Researcher: The target is a DUF3303 domain-containing protein from Autographiviridae. Its site mixes nonpolar side chains with acids, bases and amides, so a binder must cover greasy surface without stranding polar groups.

The target sequence is: MTRTYQLFLGRNIPTGGVVTDDQFDTFLQHVPFDGFTITDAVGYWKGEPEATKVLTVCTDVDDARVMQTAELYKGMFQQEAVAIQELPAMAFV

The starting minibinder is: SEKERLLAEINRLLEESGRLIKRIKEKIRERRRRAGGGESAARMAAALKEALREALDFVYRARKSLERDDFESARRFIEKFKEVIEKMRAILRQ

Computed backbone of the complex, before any changes:
């Protein structure tokens, strides 16, 4: 059984600066899914905007790689948390 | 601190591993373009997929060990990640 997962990847680094395009590319090289989509977005937290990347993937429910990918991003860029949303599976037509 | 040193080590290794993965993916694309290169490209892609699975697992475990201040386990998982990086170098040499 499959699900859609969205990882909300904030680009602000708590210690200062932002995740650069090169740093984000390094993260992307380690993303283990055969197919996924990256969408640009702006996240708001306590009224503060943050450039955000949304990684969307359809994979098996409880696929351990979803958490591993989120934890990779969290660790690389010292994030306090990475939001993960589970949604119904995609249809491929 | 030891925790900070080990976290920085993981990040350095991720930068190196990212460069290797990128080069391997380019080599896979090159082999796919050649007549008769599809089987070689498929073997290289499968090897990369397994190495990536291992790398993510060991990085995850190293970081979880550091969260609980288990530096001995963290060092072991970092050494295993270095072994995976060597596998990536071997894939690239094919």
């Amino acid at each position: 059984m499959t699900r859609t997962y969205q990882l909300f990847l904030g680009r602000n680094i708590p210690t200062g600066g932002v995740v650069t395009d090169d740093q984000f590319d390094t993260f992307l090289q380690h993303v283990p899914f055969d197919g996924f989509t990256i969408t640009d977005a702006v996240g708001y937290w306590k009224g503060e905007p943050e450039a955000t990347k949304v990684l969307t993937v359809c994979t098996d429910v409880d696929d351990a790689r979803v958490m591993q990918t989120a934890e990779l991003y969290k660790g690389m860029f010292q994030q306090e948390a990475v939001a993960i949303q589970e949604l119904p599976a995609m249809a491929f037509v | 601190s030891e925790k900070e040193r080990l976290l920085a080590e993981i990040n350095r290794l991720l930068e190196e591993s990212g460069r290797l993965i990128k080069r391997i993916k380019e080599k896979i694309r090159e082999r796919r373009r050649r007549a008769g290169g599809g089987e070689s490209a498929a073997r290289m892609a499968a090897a990369l997929k397994e190495a990536l699975r291992e790398a993510l697992d060991f990085v995850y475990r190293a970081r979880k060990s550091l969260e609980r201040d288990d530096f001995e386990s963290a060092r072991r998982f970092i050494e295993k990640f270095k072994e995976v990086i060597e596998k990536m170098r071997a894939i690239l040499r094919q």

Modeller: Every structure here is computed, and each change in binding is a prediction model's judgement of the interface rather than a measurement. The binder's first helix faces target Gln29 and His30, while its second passes Pro32, Gln68 and Glu71. Each mutant is built on, and compared with, the running best.

Researcher: What do R53N and R63F do together?

Modeller: They are expected to enhance affinity, and this mutant becomes the running best. On helix 2, Arg63 touched only target Gly75, whereas Phe63 also covers Leu72 and Met76, a nonpolar patch suited to a ring. Asn53 meets target Arg65, which Arg53 did not. Elsewhere, binder Asn11 and Asp57 gain hydrogen bonds to the Met76 backbone and Gln68, and Glu67 pairs with target Lys74. This mutant alone cannot apportion the credit.

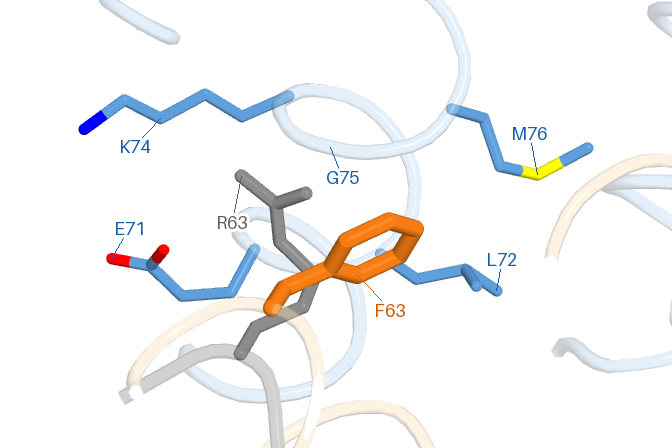
R63F beside target Leu72, Gly75 and Met76, with the old side chain gray, the new one orange and target residues blue. In every panel, a dashed line is a polar contact in that particular model; the discussion ignores those that don't recur across predictions.

Researcher: And L52T, on helix 2?

Modeller: The ranking hardly moves, so Leu52 stays. The smaller, more polar threonine still rests against target His30, although binder Ser17 loses its packing there.

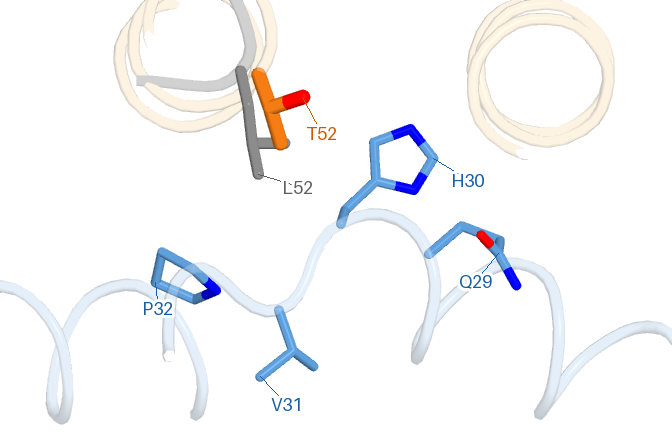
L52T near target Gln29, His30 and Pro32.

Researcher: How does F63V fare?

Modeller: It is predicted to bind far more weakly, and Phe63 is kept. Valine touches Gly75 but falls short of target Leu72 and Met76. Since valine is also hydrophobic, the ring's reach is probably what matters.

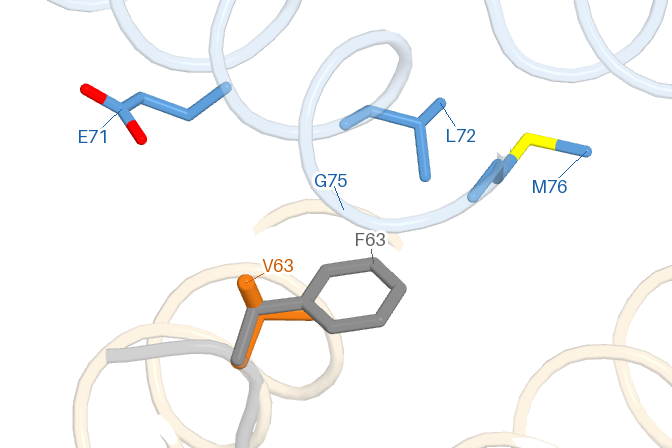
F63V with target Leu72, Gly75 and Met76.

Researcher: What about L52M?

Modeller: Predicted affinity is about the same, so it is not adopted. Flexible methionine takes over leucine's contact with target His30. Binder Ser17 loses its His30 packing and Lys25 its hydrogen bond to Gln29, at no evident cost.

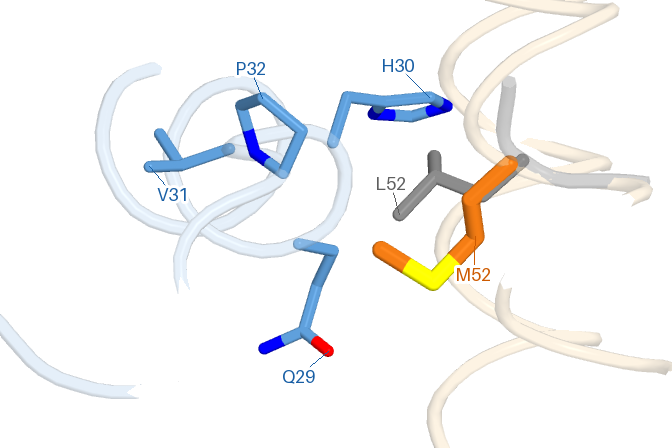
L52M beside target His30 and Pro32.

Researcher: What follows from L14Q with K22Y, both on helix 1?

Modeller: The modelled interface deteriorates sharply, and both are dropped. Leu14 lay against target His30, Leu72 and Met76; polar glutamine hydrogen-bonds to His30 but leaves the other two. Tyr22 gives up lysine's salt bridge to target Asp25 and only grazes Gln29. The Asn11 hydrogen bond and binder Lys64's salt bridge to Glu71 also go. Either mutation could be responsible.

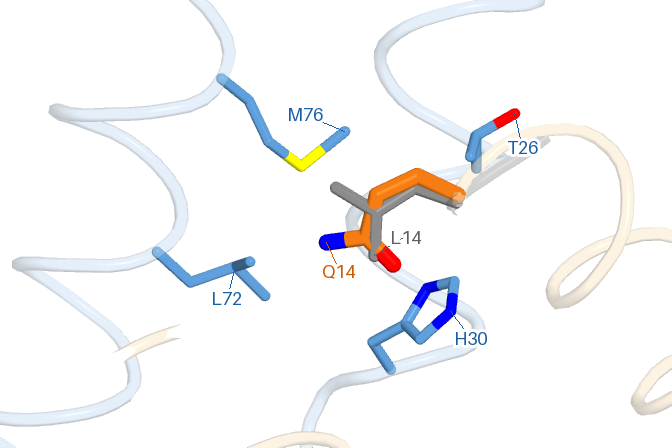
L14Q among target His30, Leu72 and Met76.

Researcher: And L52A?

Modeller: It ranks about level, leaving the running best as it is. Alanine makes no lasting target contact, and Ser17 again loses its His30 packing. With threonine, methionine and alanine all tolerated, position 52 seems to contribute little.

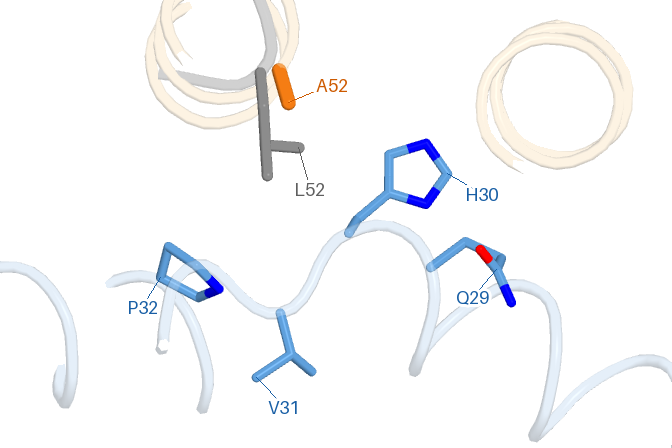
L52A near target Gln29, His30 and Pro32.

Researcher: What happens with K25R and N53Y?

Modeller: No real change in affinity is expected, and neither is retained. Arg25 hydrogen-bonds to target Gln29 as lysine did, and also reaches its backbone. Tyr53 adds target Pro32 to the Arg65 contact, while Asp57 loses its bond to Gln68. Gains and losses may cancel.

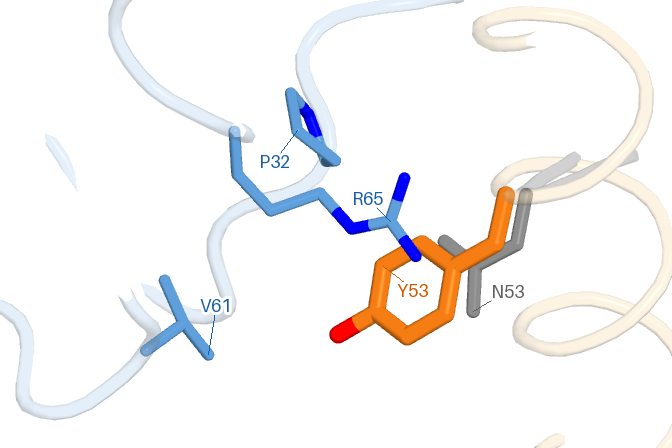
N53Y with target Pro32 and Arg65.

Researcher: What does D57Q do on helix 2?

Modeller: By the model, it is about as likely to bind, so it is set aside. Aspartate hydrogen-bonded to target Gln68, which the neutral glutamine merely brushes, and Asn11 lets go of the Met76 backbone. Both bonds appear dispensable.

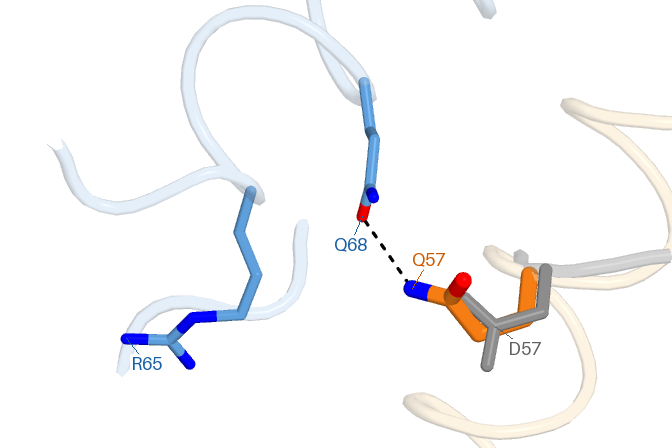
D57Q beside target Arg65 and Gln68.

Researcher: And G18A, on helix 1?

Modeller: The modelled interface holds steady, and Gly18 remains. Glycine only skimmed target Gln29 and His30, while alanine's methyl settles against Thr26 and Gln29. It fits, but perhaps buries too little to matter.

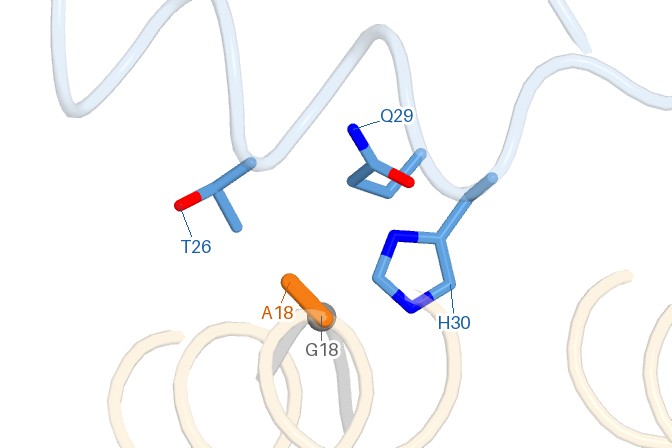
G18A with target Thr26, Gln29 and His30.

Researcher: How about D57Y?

Modeller: This mutant is predicted to bind more tightly and becomes the running best. Tyrosine loses aspartate's hydrogen bond and scarcely meets target Gln68, so its own contacts don't explain the gain. Nearby, binder Asn53 now hydrogen-bonds to target Arg65, Leu56 packs against Arg65, and Lys64 against Glu71, though the Asn11 bond is lost. The ring may help its neighbours settle. Removing the charge seems insufficient, since glutamine did that too.

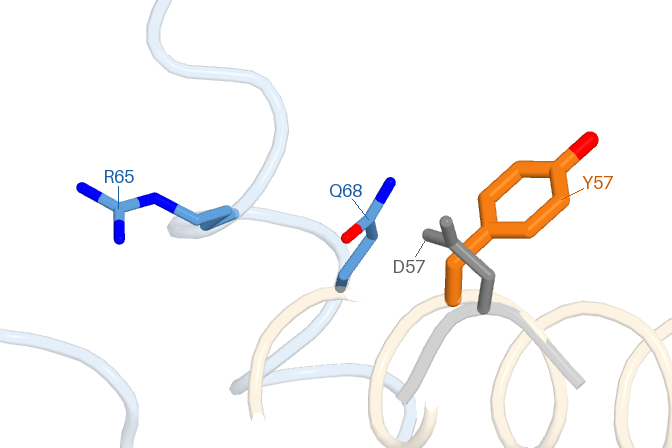
D57Y beside target Arg65 and Gln68.

Researcher: What comes of L7W with I21N, on helix 1?

Modeller: The pair ranks much the same and is not carried forward. Leu7 hardly reached target Gly75; tryptophan hydrogen-bonds to its backbone and lies against Gln78. Asn21 trades isoleucine's packing on target Gln29 and His30 for hydrogen bonds to Gln29, while Lys25 loses its own. One mutation could be masking the other.

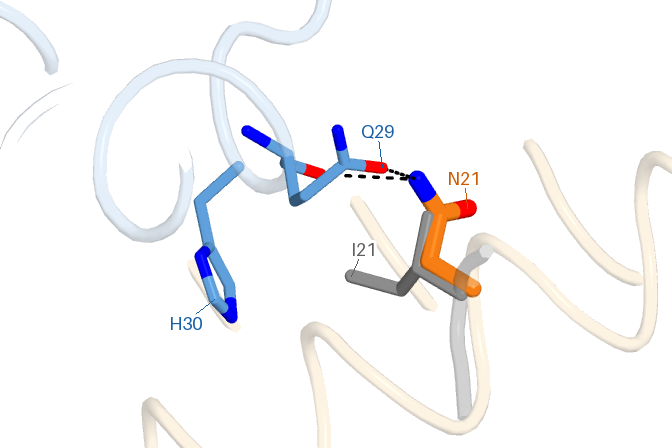
I21N with target Gln29 and His30.

Researcher: And E15M?

Modeller: Expected affinity is essentially unchanged, so Glu15 stays. Both side chains sit on helix 1 at the fringe of target Thr26, where a nonpolar group apparently finds little to cover.

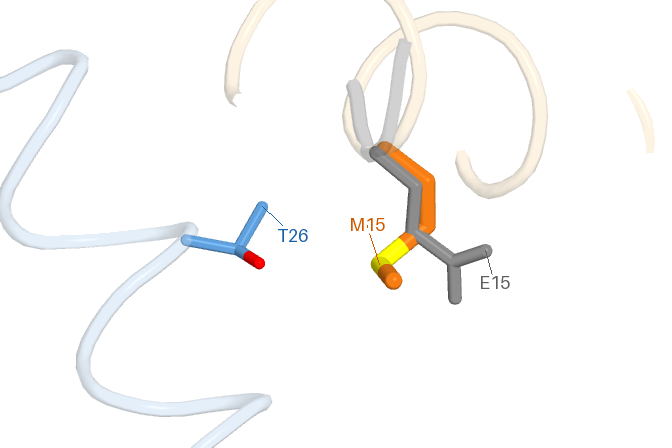
E15M near target Thr26.

Researcher: What about L14A and E67R?

Modeller: Together they are expected to reduce affinity greatly, and neither is kept. Alanine leaves target Leu72 and barely reaches His30 and Met76. On helix 2, Arg67 escapes glutamate's proximity to target Glu71 but swaps a salt bridge with Lys74 for a like-charge encounter. Binder Lys64 loses Glu71, although Val59 gains Leu72. Lost packing and repulsion could both contribute.

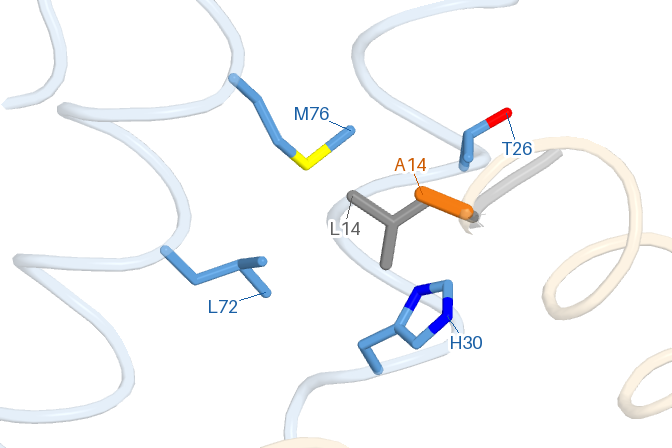
L14A among target Thr26, His30, Leu72 and Met76.

Researcher: How does L56Y turn out?

Modeller: It ranks far lower, so Leu56 stays. From helix 2, leucine nestled among target Pro32, Arg65, Gln68 and Leu72; tyrosine retains only Gln68. Binder Lys25, Asn53 and Tyr60 lose contacts too, despite gains at Leu7 and Asn11. The ring is probably too bulky for this niche.

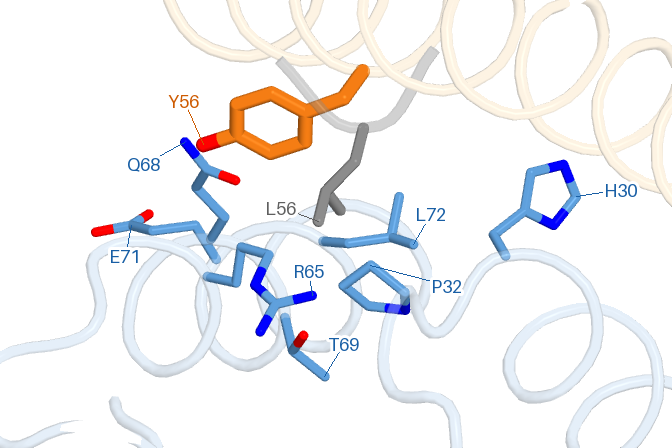
L56Y with target Pro32, Arg65, Gln68 and Leu72.

Researcher: And Y60F with F63Y?

Modeller: The model finds them about equally likely to bind as the running best, which stands. Phe60 keeps tyrosine's packing on target Gln68 and Glu71 and adds Met67. Tyr63 still covers Leu72 and Gly75, but exchanges packing on Met76 for a hydrogen bond to its backbone. Lys64 loses some Glu71 contact. The rings seem to matter more than their hydroxyls.

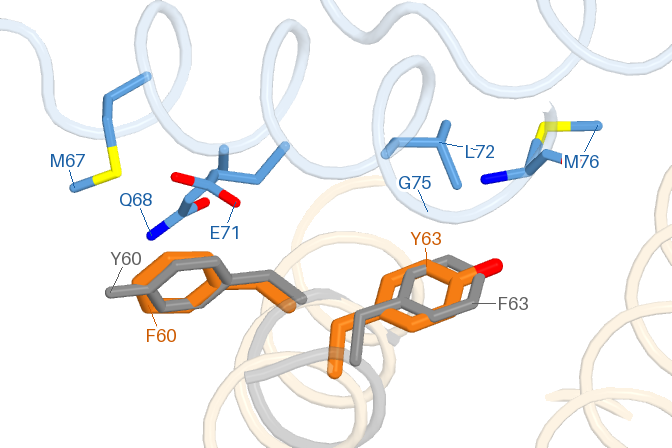
Y60F and F63Y along target Met67, Gln68, Glu71, Leu72, Gly75 and Met76.

Researcher: What do L14Q and I21Q give?

Modeller: Binding is predicted to be much weaker, and both are discarded. Gln14 again bonds to target His30 while abandoning Leu72 and Met76. Gln21 keeps Gln29 packing and hydrogen-bonds to its backbone and to His30, and Lys64 loses packing on Glu71. Every mutant replacing Leu14 falls steeply, which points to that leucine, although it is never changed alone.

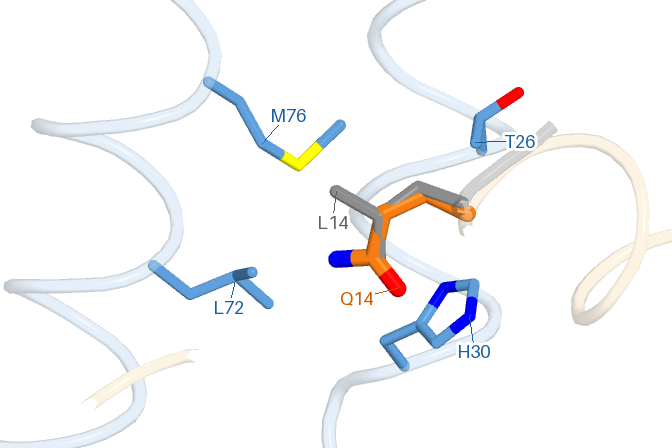
L14Q with target His30, Leu72 and Met76.

Researcher: Which design is best overall?

Modeller: The one carrying R53N, D57Y and R63F. It ranks far above the start, with a confidently predicted interface.

Its sequence is: SEKERLLAEINRLLEESGRLIKRIKEKIRERRRRAGGGESAARMAAALKEALNEALYFVYRAFKSLERDDFESARRFIEKFKEVIEKMRAILRQ

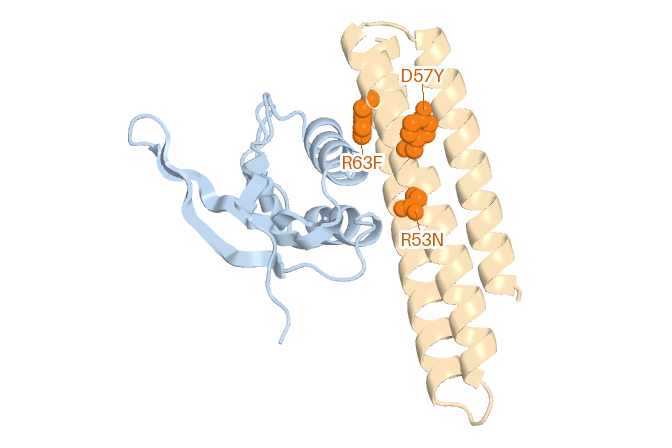
The final complex, with the target pale blue, the binder pale orange and side chains that differ from the start as orange spheres.

Researcher: So what does this target want from a binder?

Modeller: The predictions favor well-fitted nonpolar side chains converging on target Leu72. Binder position 63 needs an aromatic ring reaching Leu72 and Met76, position 56 suits leucine beside Pro32, and position 14 probably needs leucine's cover of His30, Leu72 and Met76. Tyrosine is favored at 57, perhaps indirectly. Around that core, the best design keeps a ring at 60 and pairs binder Lys22, Lys49, Lys64 and Glu67 with target Asp25, Asp34, Glu71 and Lys74, though no salt bridge is tested alone. Positions 15, 18 and 52 tolerate the changes tried. The predictions argue against shrinking 63, putting tyrosine at 56, making 14 small or polar, and counting on extra hydrogen bonds to replace core packing.